Engineer: The target is YgiN, a quinol monooxygenase from Pseudomonas, and the site is a helical surface with hydrophobic and charged residues.

The target sequence is: MSAKPFVVIAEFTLKPGSLADFLAFGQIDAGGALDKEEGCLAFDILLPENGGDQVMFHEVYRDRAAFDEHKGTSHYLAFKEGSKSLLAEDVKVRFFNPVAAQ

The starting minibinder is: SEVMVRKFVATAEMVAKDAVDFKAEVEELLRTRGGRGAGELRKIGDLFLETKAIAEYIVDNKDRLSGEEIMSRFRKAIALSSEAQSRLRAVRRQ

Computed backbone of the complex, before any changes:
């Protein structure tokens, strides 16, 4: 059995004035993941401390397969399609596994 | 933009459907918890009912509402839904 949590870091750079619209779609994605996906362990939407037009998603899944399932969900697809025109550049997505705690 | 408005309307249909499903969960919890947390559960249910009402209004009136009105109402529906879902998650943990 796979025991390695699968971490996703997604960094978004937004067109000026797009933050409120982007966050609305982001909340749909996060809420759907947290409430409908047993394999989603965390989904945090993060803003830079000093403001600006950047957003980061910190997502944790039970394993990679759970993240693959997430990408097939209606809330993910709604976010992906709704946010597409709000981005100033392509999203930067990176994958990690946490180092085991102590 | 008009592309953004259409995406908000399409998503509002999903938001309304989800609010119905979450309200049904709230009602099941009200039935199964013997009155424990009923006040909070009723508040959560009211938030989902308001979410549904706003989302349905957007869908039903899309041809009459301006883009700004749709976007403003959509943001309100999502804020209510997000609050309701967060509170529901807290209740589930109890």

Analyst: Every structure and outcome here is a computed prediction, untested by experiment. The binder meets the site with helices 1 and 3. Each round is compared with the parent sequence, meaning the best design up to that point.

Engineer: What happens with F74Y, I78Y, Q85I and R92M, all in helix 3?

Analyst: The set is predicted to be strongly deleterious. In the parent sequence, Phe74 and Ile78 cover the target's Ala24 and Ile28, while Gln85 touches its Asp35 and Arg92 forms a salt bridge there. The variant cannot be placed reliably. It may suffer from putting hydroxyls on a nonpolar patch and removing a positive charge.

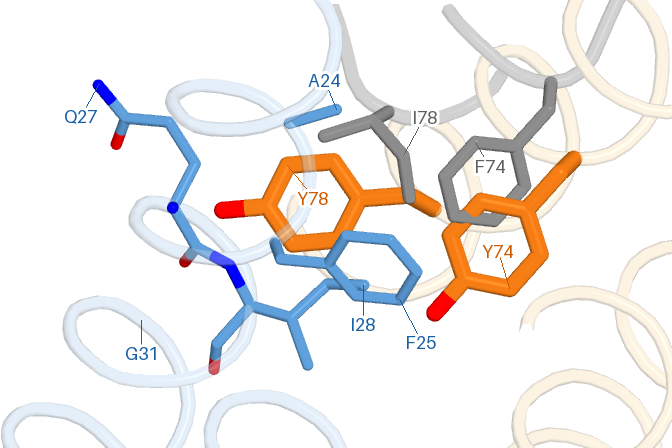
I78Y and F74Y near target Ala24, Phe25 and Ile28, with old side chains gray, new ones orange and target residues blue. The close-ups each come from a single predicted structure, whose polar contacts are dashed; only those that persist from model to model count as bonds in the text.

Engineer: And F8W in helix 1, with Q85I?

Analyst: This pair is predicted to be strongly deleterious too. The binder's Phe8 rests against target Asp21 and Phe25, and tryptophan may be too bulky there. Isoleucine also takes a polar group away from target Asp35. With no dependable model of the complex, both explanations are guesses.

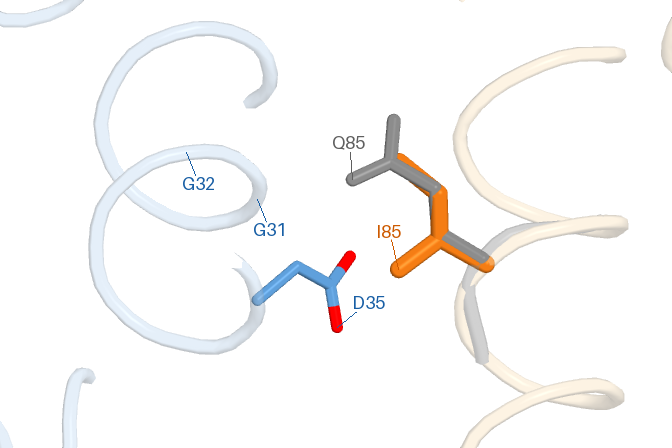
Q85I overlaid on the parent sequence's pose, beside target Gly31, Gly32 and Asp35.

Engineer: How about F8Y with R89Y?

Analyst: A large deleterious effect is predicted, and the binding position becomes uncertain. Arg89 in helix 3 lies against target Leu34 and forms a salt bridge with Asp35. Tyrosine cannot supply that charge, though the new hydroxyl at binder position 8 could also contribute.

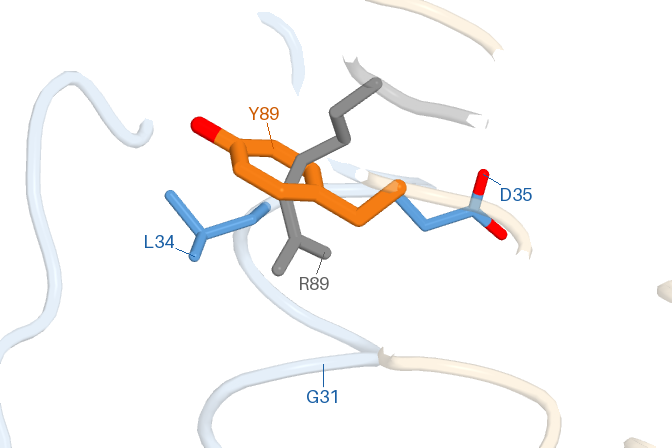
R89Y with target Gly31, Leu34 and Asp35.

Engineer: What do V15S, F22M, F74I and R89S do?

Analyst: Together they are predicted to be highly deleterious, leaving no trustworthy pose. The binder gives up the rings touching target Asp35 and Phe25, an arginine paired with Asp35, and a valine that grazes Ile28. Lost packing and lost charge are both plausible causes.

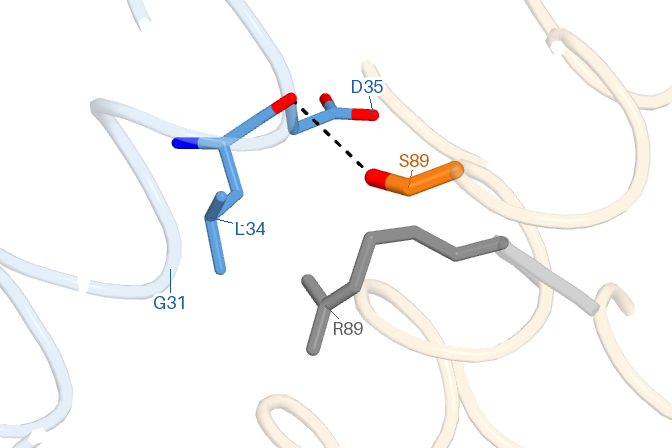
R89S beside target Gly31, Leu34 and Asp35.

Engineer: Suppose the mutations are D18Q and I78Q.

Analyst: That is predicted to be strongly deleterious. Asp18 in helix 1 forms a salt bridge with target Lys36, which neutral glutamine cannot do. The other glutamine would put a polar amide against target Ala24 and Ile28, probably a poor match, although the new contacts are unresolved.

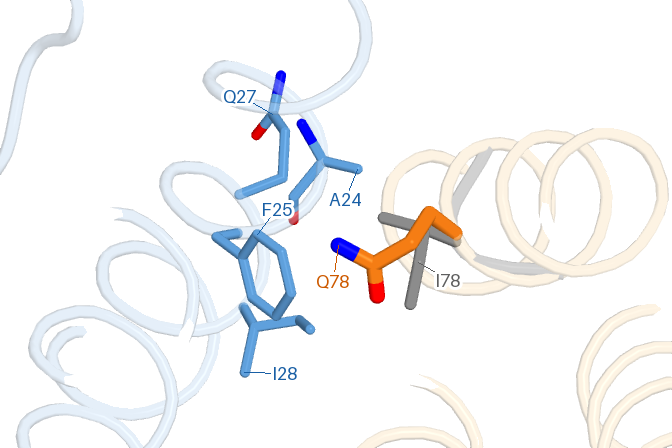
I78Q superimposed on the parent sequence's pose, near target Ala24, Gln27 and Ile28.

Engineer: What about F22Y, R75Y, Q85L and R92P?

Analyst: These are predicted to be severely deleterious, with no reliable placement. The binder's Arg75 and Arg92 pair with target Asp21 and Asp35, respectively, and both charges disappear. Proline may also disturb the end of helix 3. The effects of F22Y and Q85L cannot be separated from those changes.

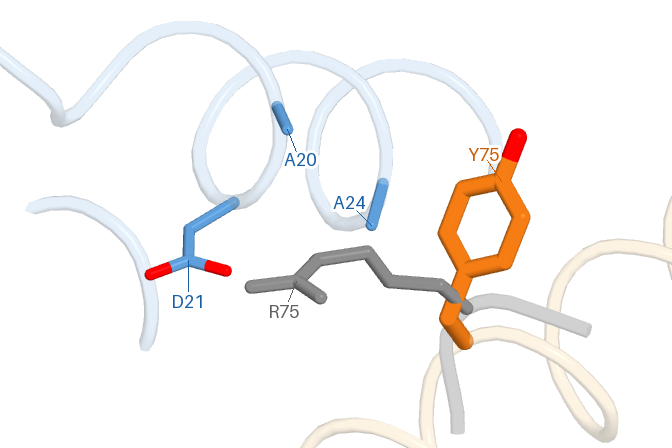
R75Y with target Ala20, Asp21 and Ala24.

Engineer: How does the round with M4V, K7T, G39R and I78A go?

Analyst: It is predicted to be strongly deleterious, so the starting design remains the parent sequence. Its Met4 reaches target Phe25 and Leu86, and its Lys7 holds target Glu81 by a salt bridge and a backbone hydrogen bond. Gly39, in helix 2, has no consistent partner on the target. Shortening three interface side chains at once may cost too much contact, but the variant's placement is too uncertain to tell.

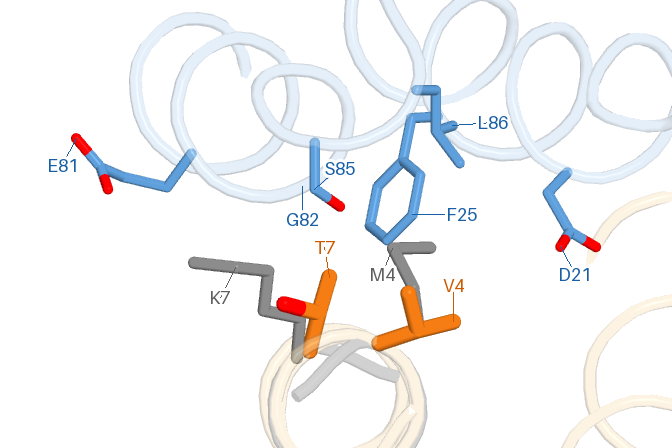
K7T and M4V overlaid on the parent sequence's pose, near target Phe25, Glu81 and Leu86.

Engineer: What comes of F8M, D18H, S82Q and R89V?

Analyst: The group is predicted to be highly deleterious, and none of it is kept. The binder loses the charges paired with target Lys36 and Asp35 at positions 18 and 89, along with a ring against target Phe25. Binder Ser82, which only brushes target Gln27, gives way to a larger residue. No reliable pose shows which matters most.

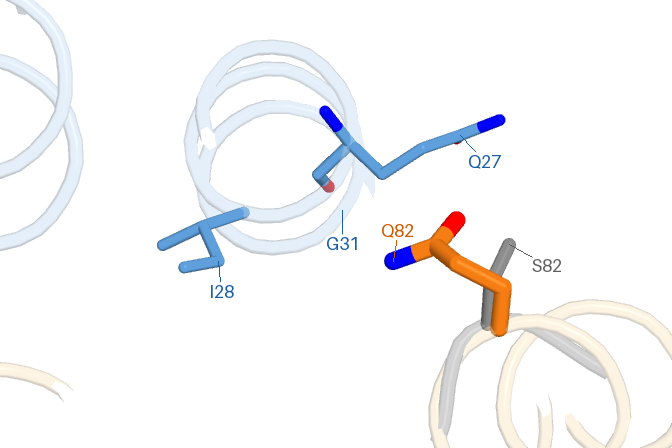
S82Q overlaid on the parent sequence's pose, near target Gln27, Ile28 and Gly31.

Engineer: And K7V, F22Y, G39R and I78A?

Analyst: This combination is predicted to be strongly beneficial and becomes the parent sequence. Val7 gives up lysine's polar bonds to target Glu81 but still touches it and now meets Phe25. Tyr22 adds a hydrogen bond to target Asp35. The binder's Ala78 still contacts target Ala24 and Ile28, while Arg39 makes no lasting contact.

Elsewhere, binder Val15 and Ser82 settle against target Ile28 and Gln27, Met4 trades target Leu86 for Gly82, and Phe8 leaves target Asp21. The smaller side chains may let the helices sit closer. G39R and I78A also appear in the round with M4V and K7T, so the difference between those variants lies at binder positions 4, 7 and 22.

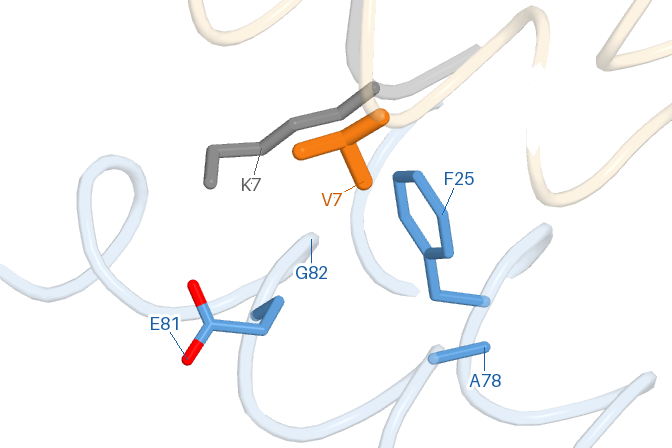
K7V with target Phe25, Ala78, Glu81 and Gly82.

Engineer: What about R75Y with Q85H?

Analyst: The pair is predicted to be strongly deleterious, and its placement is uncertain. Arg75 forms a salt bridge with target Asp21, and Gln85 lies against target Gly31. Losing that charge may hurt, as may fitting rings into either spot.

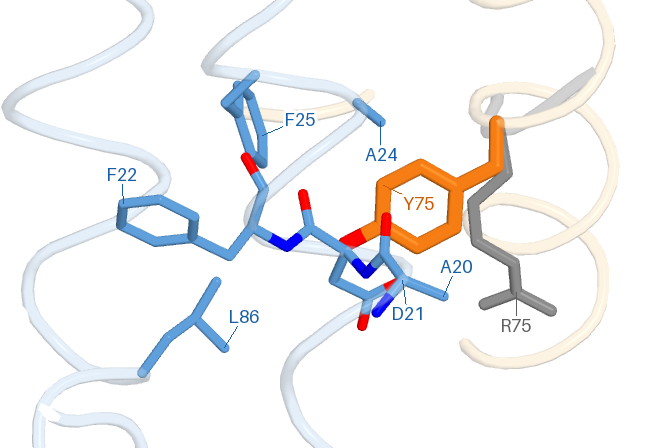
R75Y overlaid on the parent sequence's pose, near target Ala20, Asp21 and Ala24.

Engineer: What do F8A and Y22F do?

Analyst: They are predicted to be strongly beneficial, and both enter the parent sequence. Ala8 still touches target Phe25, and Phe22 stays against target Asp35 without the hydrogen bond. Binder Met4 gains target Asp21 and Phe25 while leaving Gly82, Thr11 leaves target Phe25, and Ser1 hydrogen bonds to target Ser85. Alanine may make room for Met4, though neither mutation is tested alone.

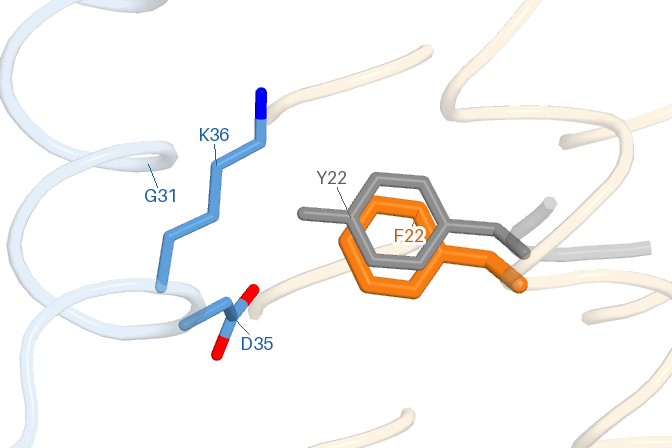
Y22F beside target Gly31, Asp35 and Lys36.

Engineer: How about T11F, D18Q, R75E and A79I?

Analyst: A large deleterious effect is predicted, with no dependable pose. Thr11 fits against target Ile28 and Ala78, and binder Ala79 skims target Gln27, so larger residues may crowd them. Glu75 would face the like charge of target Asp21, and Gln18 cannot form a salt bridge with target Lys36.

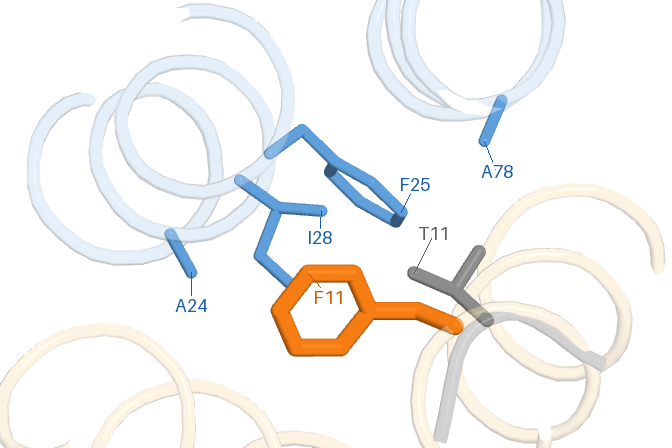
T11F overlaid on the parent sequence's pose, near target Phe25, Ile28 and Ala78.

Engineer: And F22D with F74R?

Analyst: That is predicted to be severely deleterious. The new contacts are unresolved, but aspartate would probably repel target Asp35, and arginine would bury a charge where Phe74 covers target Ala24, Phe25 and Ile28.

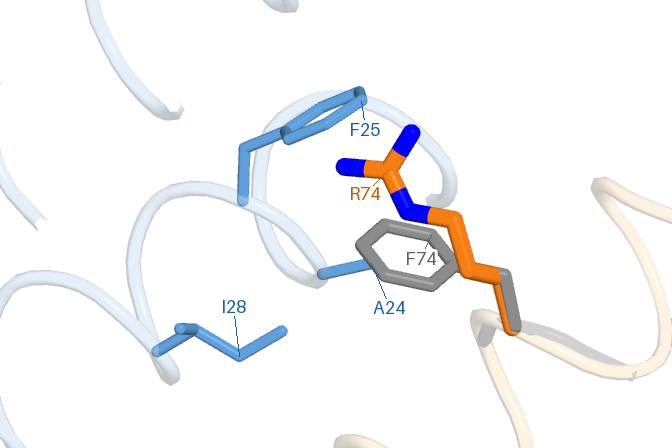
F74R superimposed on the parent sequence's pose, with target Ala24, Phe25 and Ile28.

Engineer: What about F74Y, A78I, A79L and R89Y?

Analyst: These are predicted to be strongly deleterious, and where the binder sits is unclear. Three side chains grow near target Ala24, Gln27 and Ile28, perhaps pushing helix 3 away, and an arginine partner for target Asp35 is removed.

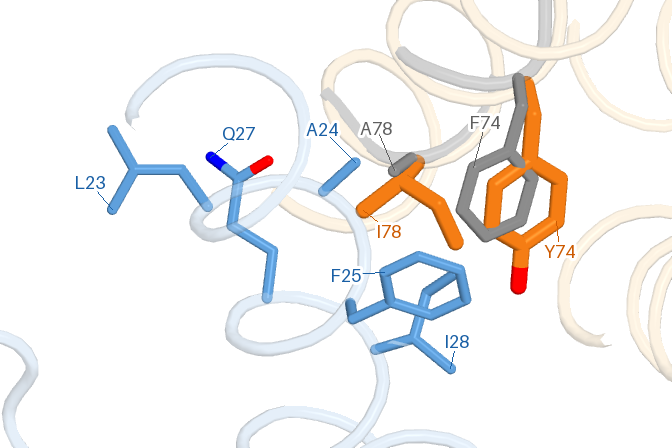
F74Y and A78I overlaid on the parent sequence's pose, near target Ala24, Phe25 and Ile28.

Engineer: How do M4A, D18E, S82P and Q85R fare?

Analyst: They are predicted to be deleterious, though less severely. Glu18 keeps the salt bridge to target Lys36, Arg85 forms one with target Asp35, and Pro82 still touches target Gln27. However, Ala4 retains only target Phe25, losing Asp21 and Leu86. Binder Met14, Val15 and Arg89 also lose packing against target His75, Ile28 and Asp35, respectively. Reduced packing and a proline within helix 3 may outweigh the new salt bridge.

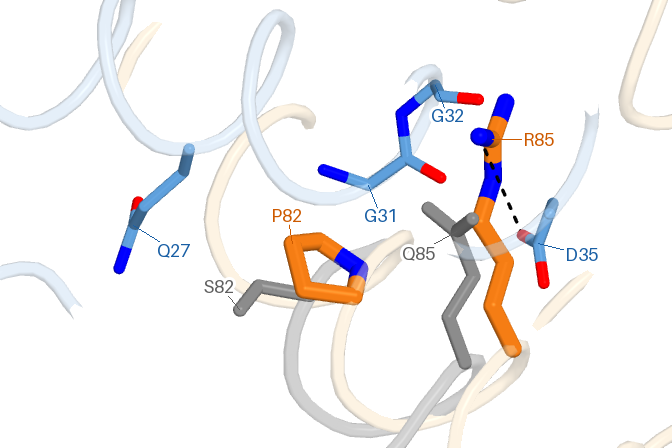
Q85R and S82P with target Gln27, Gly31 and Asp35.

Engineer: And V15M, R75M, A78S and Q85F?

Analyst: The set is predicted to be strongly deleterious. Met15 keeps contact with target Ile28, and Ser78 gains hydrogen bonds to target Gln27 and the Ala24 backbone. But Met75 loses the salt bridge to target Asp21, and Phe85 loses glutamine's hydrogen bonds to target Gly31 and Asp35. Binder Phe22 and Arg89 lose packing on target Asp35, and Phe74 leaves target Ile28. The added hydrogen bonds apparently do not compensate.

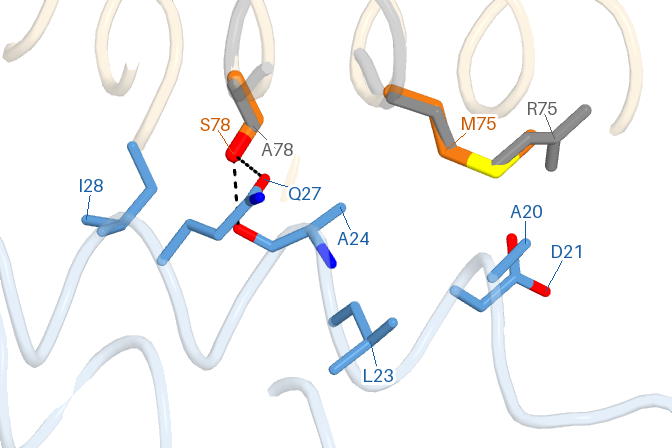
R75M and A78S near target Asp21, Ala24 and Gln27.

Engineer: Which design ranks best overall?

Analyst: The one carrying K7V, F8A, G39R and I78A, with Phe22 restored. It ranks far above the start, and its interface is predicted with confidence.

Its sequence is: SEVMVRVAVATAEMVAKDAVDFKAEVEELLRTRGGRGARELRKIGDLFLETKAIAEYIVDNKDRLSGEEIMSRFRKAAALSSEAQSRLRAVRRQ

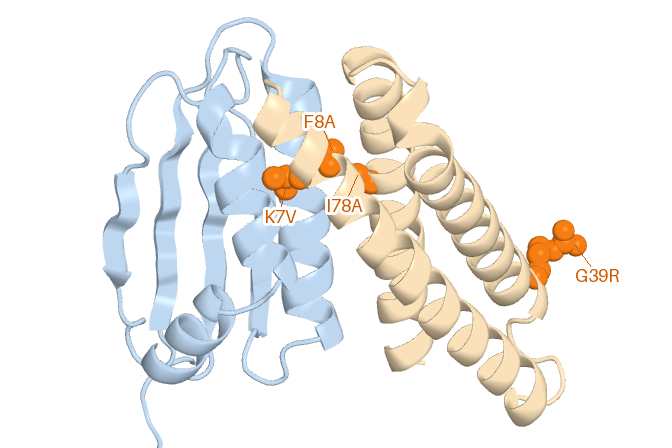
The whole complex, with the target pale blue, the binder pale orange and side chains that differ from the start as orange spheres.

Engineer: What does this target want from a binder?

Analyst: The predictions favor close hydrophobic cover of target Ala24, Phe25 and Ile28. The binder supplies it with Met4, Met71 and Phe74, alongside compact Val7, Ala8, Thr11, Val15 and Ala78. Around that patch they favor complementary polar groups: Asp18 for target Lys36, Arg75 for target Asp21, and Gln85, Arg89 and Arg92 for target Asp35, with binder Phe22 packed beside it.

Because the mutations come in groups, each preference is an inference. The predictions argue against extra bulk at binder positions 8, 11 and 78, charged or polar groups on the hydrophobic patch, proline in helix 3, and removing the salt bridges to target Asp21, Asp35 and Lys36.